# Shaping a minibinder for a putative pterin-4-alpha-carbinolamine dehydratase

Our target was a putative pterin-4-alpha-carbinolamine dehydratase from Actinomycetota, or possibly one domain of it. The site combined a helical surface, a neighbouring strand and the loop between them.

Target sequence: MSTPEGWREEDDALVREFELASFPAAIAFVSCVAELAERENHHPDIDIRYRRVTVRWTTHSEGGVTERDREMASRTSACEPT

Starting minibinder, 83 residues: MIKLENEALKKLSLKEMLEIIGEFLLKQLEENGGEIEIEVRFRPKNPSNPSDPSDPDNYEEVRVSFSTKEDREKFKEYLKKLR

Predicted starting complex, target first:
Amino acid sequence: MSTPEGWREEDDALVREFELASFPAAIAFVSCVAELAERENHHPDIDIRYRRVTVRWTTHSEGGVTERDREMASRTSACEPT
Amino acid sequence: MIKLENEALKKLSLKEMLEIIGEFLLKQLEENGGEIEIEVRFRPKNPSNPSDPSDPDNYEEVRVSFSTKEDREKFKEYLKKLR
Repeated sequence: MSTPEGWREEDDALVREFELASFPAAIAFVSCVAELAERENHHPDIDIRYRRVTVRWTTHSEGGVTERDREMASRTSACEPT
Repeated sequence: MIKLENEALKKLSLKEMLEIIGEFLLKQLEENGGEIEIEVRFRPKNPSNPSDPSDPDNYEEVRVSFSTKEDREKFKEYLKKLR
């Protein structure tokens, strides 16, 4: 039910933008998300514009946001460096 | 813009593809400057009947934008070395 902290619902998806400190940091962040997606066999849309990364989670077979998408969004946020 | 749909790239995980692309683009930025855009989308081959994500026919699309045609051609040559 609750949207994970920092995420917004937009067009039947959970969307969040991340600003990394550098391009290598953005690639490292995306690599973390990619590894998670492969392990769980559930994949987001990813847009990388230099240091800005936008991640979009949805479940196409369900036509929108599911509890699985909320879990993946939370785990995506955990890929952000501290 | 280049779509990464050739047979060699289909064998790589998304992480491996992004690491290869990122390394090349970082080198181009250091040498030439420019703008980098990478877009990754996961799309079923049949949008009317989205299939199992583990189906090899459901591929990610990775699109990379280059500032110049020369940088795009260098990237294509770099990819040939991976085969």

At the outset, the binder's second helix lay against target F23, P24, V30, S31 and A34, while its second strand made backbone hydrogen bonds with target I46 and I48. All structures and binding effects here came from computation, not experiment.

In each trial, a script mutated the best design so far, which we'll call the template. Mutations were carried forward only when the variant improved on it.

## 1. L18V, V40I and N58R

Together, L18V, V40I and N58R were predicted to stabilize the complex greatly, and this variant became the template. The binder shifted: position 40 switched its backbone pairing from target I46 to I48, while binder I36 and I38 lost theirs. V18 touched target S31 as well as V30, and R58 only grazed the target. The new strand alignment may have fitted better, but we can't credit any one mutation.

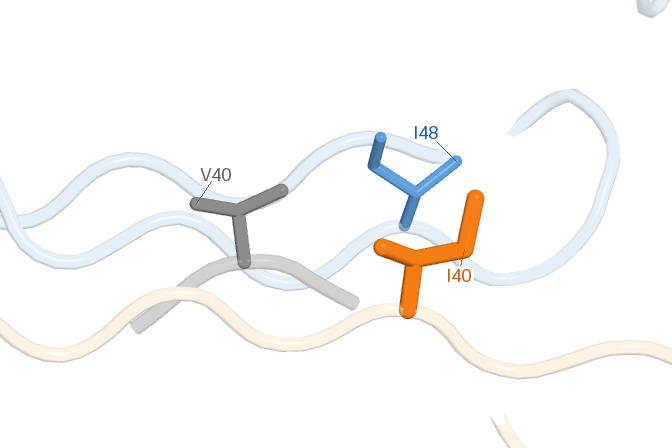
V40I beside target I48, with the old binder laid onto the new pose (old side chain gray, new orange, target residues blue). Dashes in these pictures mark polar contacts in a single prediction; the text counts only contacts that most of the models share.

## 2. G34Y

G34Y was predicted to destabilize the complex strongly. The glycine's backbone had hydrogen-bonded to target Y50, whereas tyrosine found no lasting partner, although binder E35 picked up a bond to that residue. Glycine may have allowed a loop shape that tyrosine could not easily adopt.

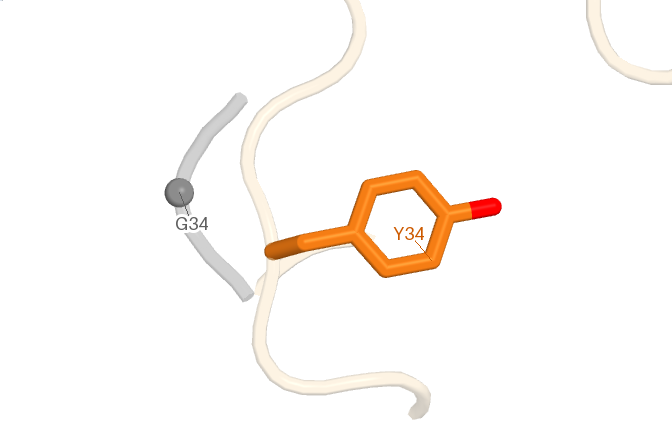
G34Y, with no target residue close enough to draw.

## 3. E37W

For E37W, the prediction was a large destabilization. Glutamate had made no steady contact, and tryptophan merely brushed target R49. Meanwhile, binder G34 lost its bond to target Y50, and binder P44 left target D45. The bulky ring seemed to disturb more than it added.

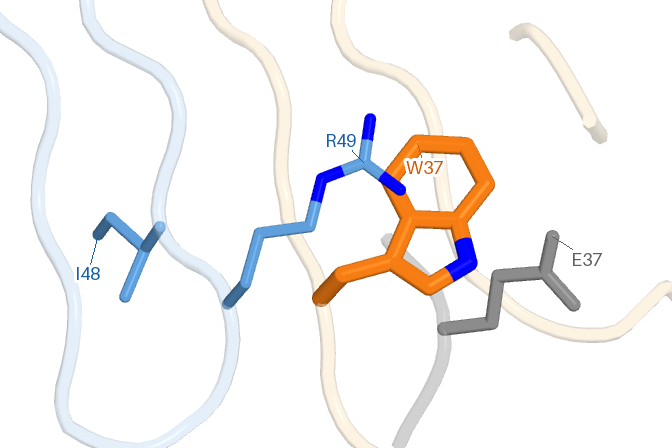
E37W near target I48 and R49, with the old binder laid onto the new pose.

## 4. K15T, G34Y and E37W

Combining K15T, G34Y and E37W was predicted to destabilize the complex. Y34 again lacked the bond to target Y50, W37 rested against target R49, and T15 skimmed the target helix. Binder R43 gained a salt bridge with target D45. The loss was milder than with either aromatic mutation alone, though we can't say which change softened it.

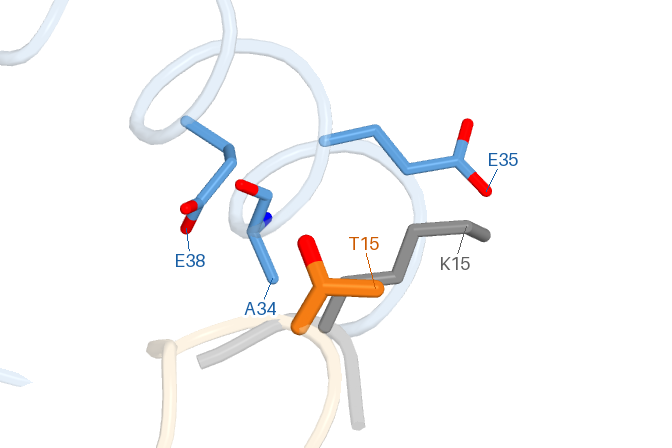
K15T beside target A34, E35 and E38.

## 5. V18N, I38M and F42L

V18N, I38M and F42L were predicted to destabilize the complex severely, and the binder could not be placed reliably. The original side chains had covered target V30, F23 and I46, respectively. Polar asparagine plausibly suited that greasy surface poorly, but the other mutations could also have contributed.

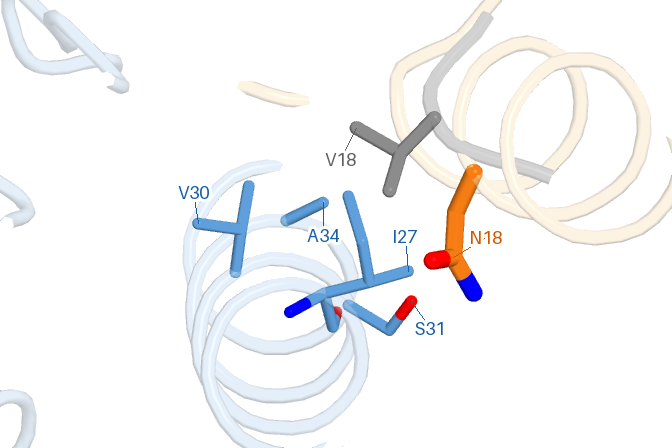
V18N near target I27, V30, S31 and A34, with the variant laid onto the template's pose.

## 6. F42P

A large predicted destabilization followed F42P. Phenylalanine had both packed against target I46 and paired with its backbone. Proline sat instead against target H43, P44 and D45, and the binder shifted. Proline has no backbone NH to donate, which probably undermined the strand pairing.

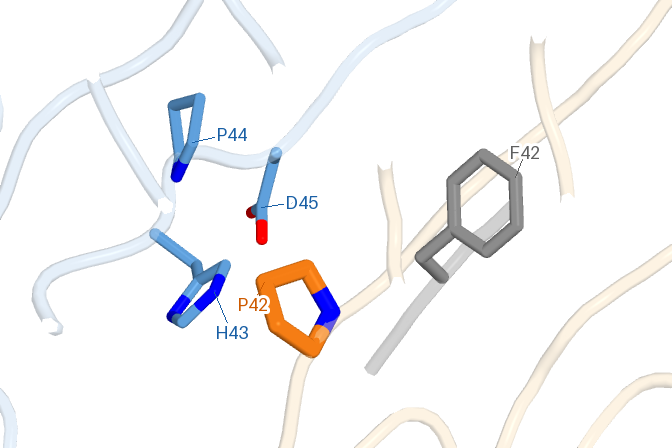
F42P near target H43, P44 and D45, with the old binder laid onto the new pose.

## 7. K15T

On its own, K15T was predicted to stabilize the complex, and it entered the template. Lysine had leaned on target E35, while threonine only lightly touched target A34, E35 and E38. We might have expected lysine to suit those acidic neighbours, and the contacts didn't explain the gain.

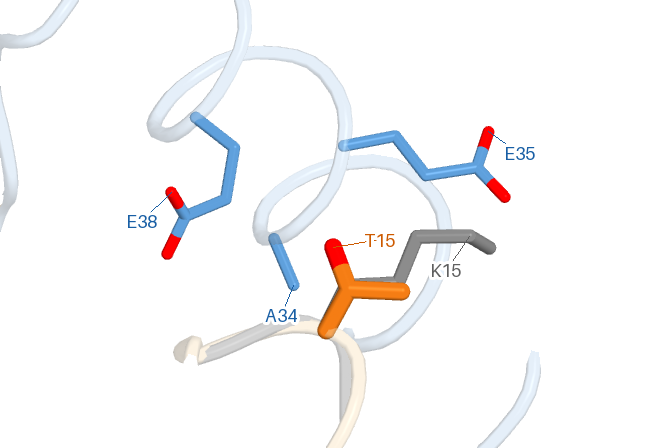
K15T facing target A34, E35 and E38.

## 8. T15R, L26F and R43N

With T15R, L26F and R43N, the complex was predicted to be much less stable. No dependable binding arrangement emerged. Binder L26 had nestled against target F23, P24 and I27, where a larger ring might have caused crowding. Charges also changed at both other positions, so the cause stayed open.

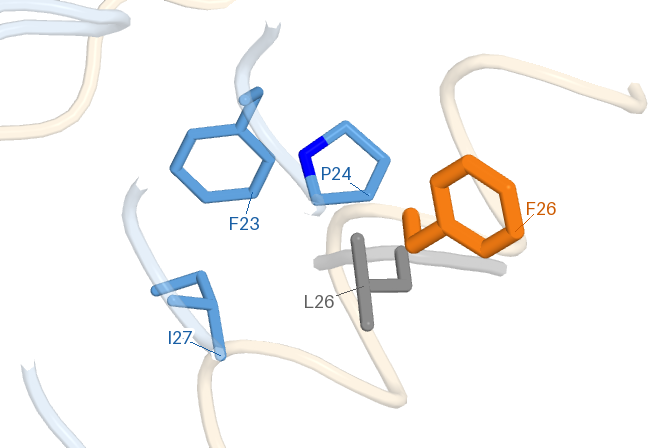
L26F beside target F23, P24 and I27.

## 9. S13H, T15I and V18E

S13H, T15I and V18E were predicted to destabilize the complex sharply, leaving the binder's placement uncertain. S13 had touched target E38, and V18 had sat against target V30 and S31. Burying a charge is costly, which made V18E a reasonable suspect, though it wasn't tested alone.

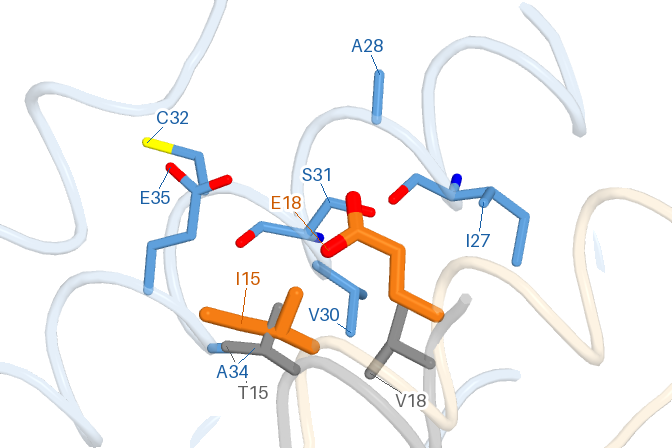
V18E and T15I near target V30, S31, A34 and E35, with the variant laid onto the template's pose.

## 10. E39D

E39D was predicted to destabilize the complex. Glutamate had reached target R49, whereas aspartate, one carbon shorter, sat near the negative charge of target D47. Binder S13 and L14 also lost their packing against target E38. Side-chain length apparently decided whether the same charge met attraction or repulsion.

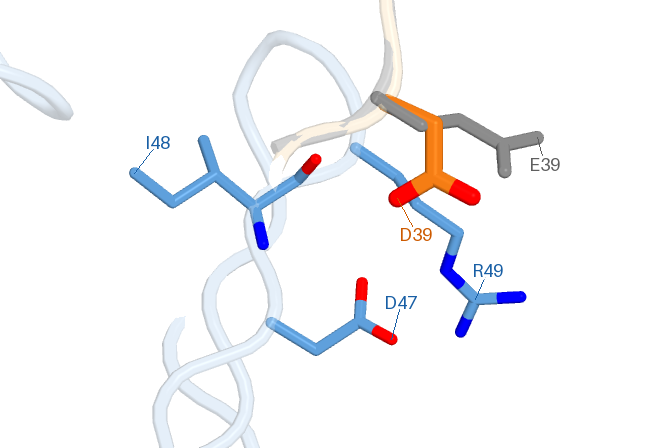
E39D beside target D47, I48 and R49.

## 11. S13H, L14F and P50A

S13H, L14F and P50A were predicted to stabilize the complex, and all three joined the template. F14 kept leucine's contacts with target A34, E38 and H43 and extended to A37 and I46. A50 added a backbone hydrogen bond to target N41. Binder T15 settled against the target helix, while H13 loosened from target E38. Fuller packing and the new bond were both plausible contributors, but neither was isolated.

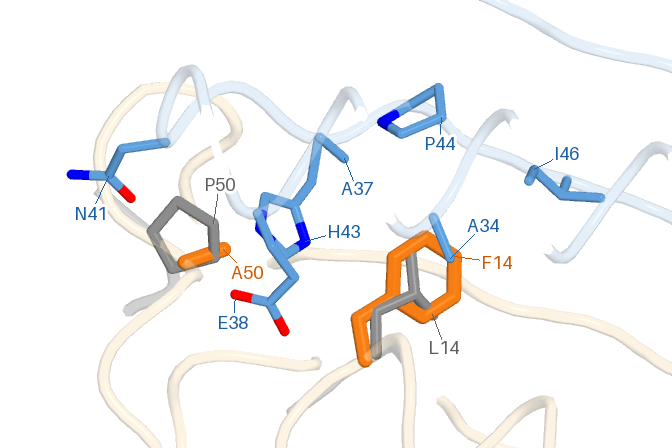
L14F and P50A among target A34, A37, E38, N41, H43 and I46.

## 12. F14L, T15V and F42L

For F14L, T15V and F42L, the predicted destabilization was large. L14 no longer reached target A37 or I46, while V15 and L42 kept their predecessors' partners. Farther away, binder I36 left target F23 and Y50. Removing both rings may have left the surface around target I46 underfilled.

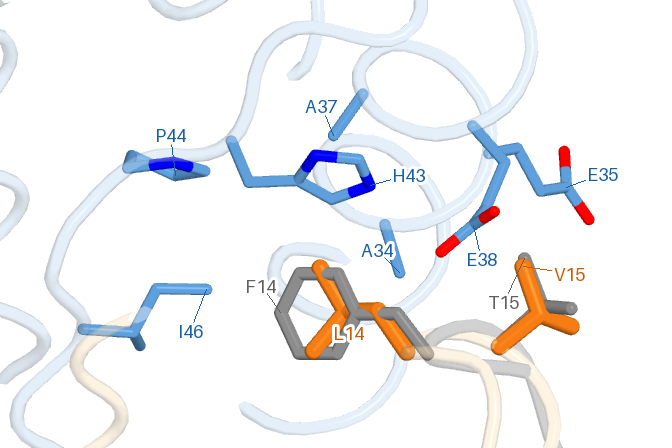
F14L and T15V near target A34, E35, A37, E38, H43 and I46.

## 13. I38D, N49L and S51T

I38D, N49L and S51T were predicted to destabilize the complex heavily. D38 gave up isoleucine's contact with target F23. L49 lost a hydrogen bond to target N41, and T51 lost serine's bonds to target E38, N41 and H43. Either the lost hydrophobic contact or the broken polar network could have been responsible.

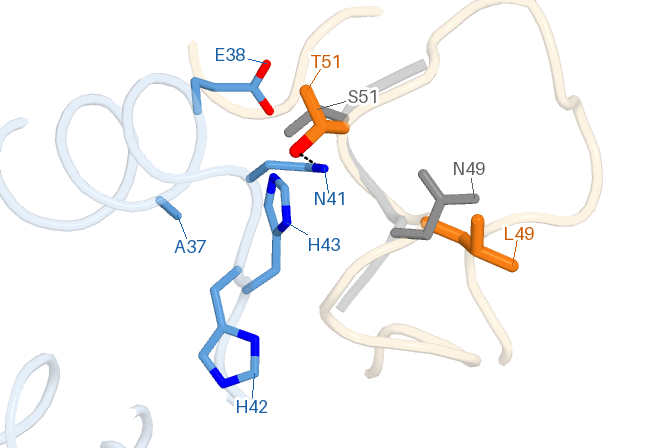
S51T and N49L beside target E38, N41, H42 and H43.

## 14. T15I, E39D and S48A

T15I, E39D and S48A gave a far less stable predicted complex. I15 kept threonine's partners, but D39 traded a salt bridge with target R49 for proximity to target D47, echoing trial 10. A48 lost the hydrogen bond to target H42, though its backbone bonded to target N41. Binder F14 also withdrew from target A37 and E38, so several losses may have added up.

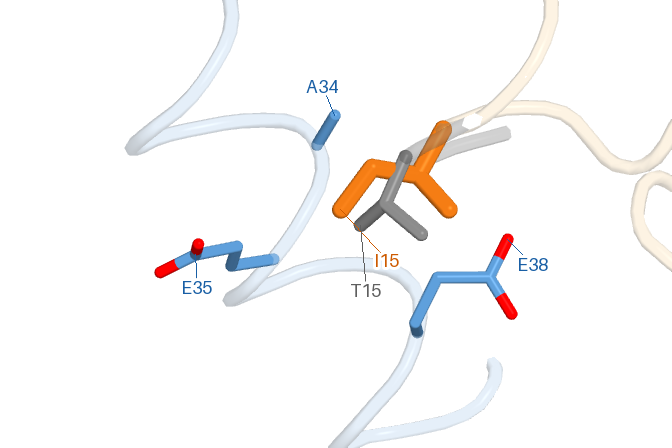
T15I facing target A34, E35 and E38.

## 15. F42V

F42V was predicted to destabilize the complex greatly. Valine kept the backbone pairing with target I46 but lost the packing against it, and binder F14 lost its hold on target E38. Since valine generally suits strands, this suggested that the position needed side-chain bulk as well as backbone bonds.

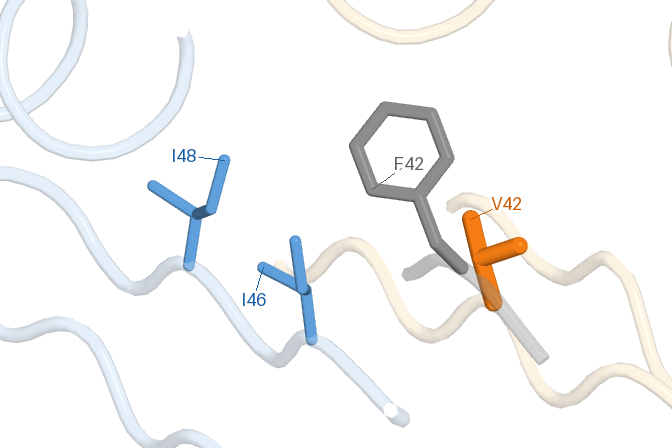
F42V beside target I46 and I48.

## 16. L26V, I40M and R41A

The prediction for L26V, I40M and R41A was strong destabilization. V26 and M40 kept the earlier contacts, and methionine also reached target I27. However, A41 lost arginine's salt bridge with target D47, and binder E39 no longer packed against target R49. Those losses may have outweighed the gains.

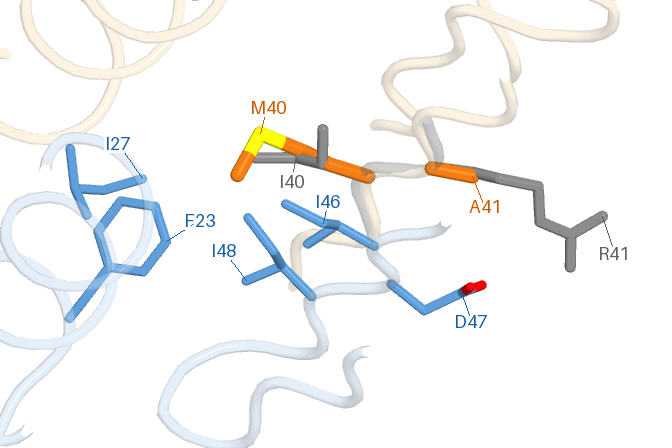
I40M and R41A near target F23, I27, I46, D47 and I48.

## 17. I38L, I40V and R43A

I38L, I40V and R43A were predicted to destabilize the complex substantially. L38 still touched target F23, and V40 still paired with target I48. A43 lost arginine's salt bridge with target D47, and binder R41 moved its own bridge from there to target D45. Poorer charge pairing was one possible cause, alongside subtler changes in packing.

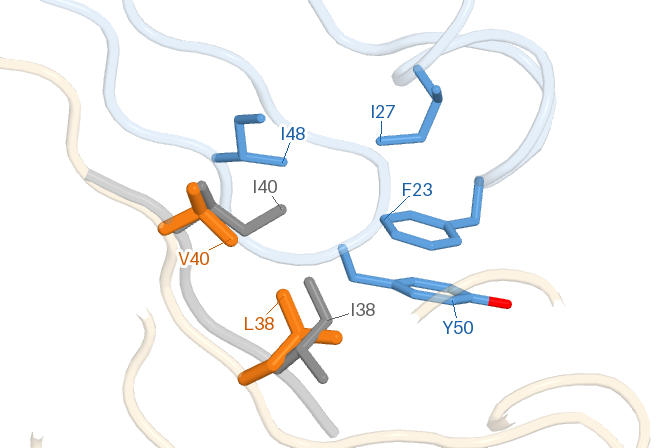
I40V and I38L near target F23, I27, I48 and Y50.

## 18. F14E, L26F and A50P

F14E, L26F and A50P were predicted to destabilize the complex severely, with no trustworthy placement of the binder. A charge replaced the ring that had covered target A34, A37 and I46, and proline returned where alanine's backbone had bonded to target N41. Either could have hurt, as could crowding by F26.

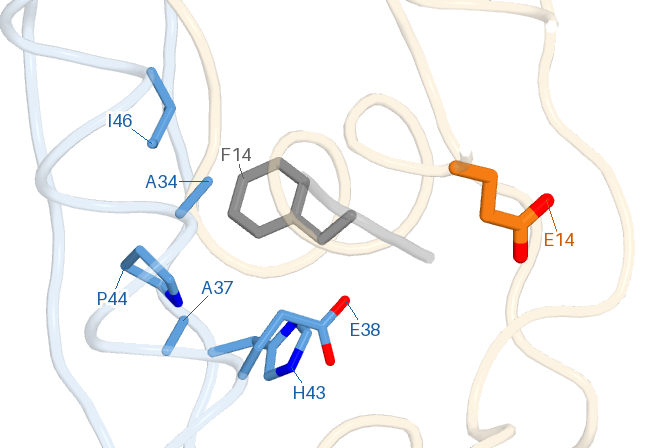
F14E near target A34, A37, E38, H43 and I46, with the variant laid onto the template's pose.

## What the predictions favored

The best design came from trial 11. It carried S13H, L14F, K15T, L18V, V40I, P50A and N58R, and was predicted to form a far more stable complex than the start, with a confidently modelled interface.

Final sequence: MIKLENEALKKLHFTEMVEIIGEFLLKQLEENGGEIEIEIRFRPKNPSNASDPSDPDRYEEVRVSFSTKEDREKFKEYLKKLR

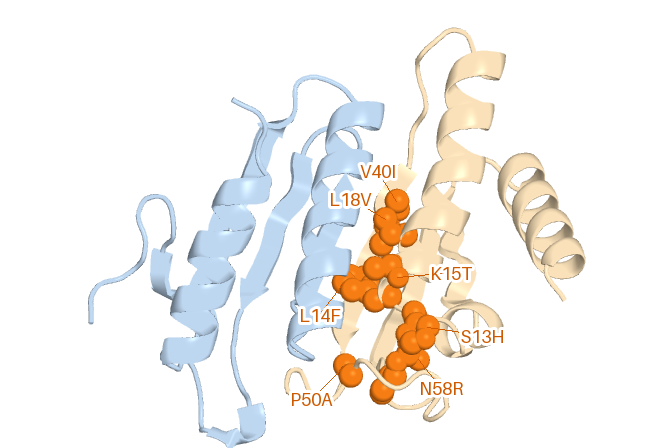
The final complex, with the target pale blue, the binder pale orange and side chains that differ from the start as orange spheres.

So what did this target want? Along the binder's helix, the predictions favored an aromatic ring at 14, threonine over lysine at 15, and a small hydrophobic residue at 18. Aliphatic side chains at binder positions 25, 26, 29, 36 and 38 surrounded target F23.

Along the strand, they favored hydrophobic I40 and bulky F42, paired with target I48 and I46. Between and beside them came complementary charges: binder E39 for target R49, and binder R41 and R43 for target D47. In the loops, they favored glycine at 34, with small or polar residues at 48 to 51 bonding around target N41, H42 and H43.

The clearest things to avoid, each tested alone, were tyrosine at 34, tryptophan at 37, aspartate at 39, and proline or valine at 42. More tentatively, because these came in combinations, the predictions disfavored polar or charged residues at 14, 18 and 38, phenylalanine at 26, and removal of the strand's arginines.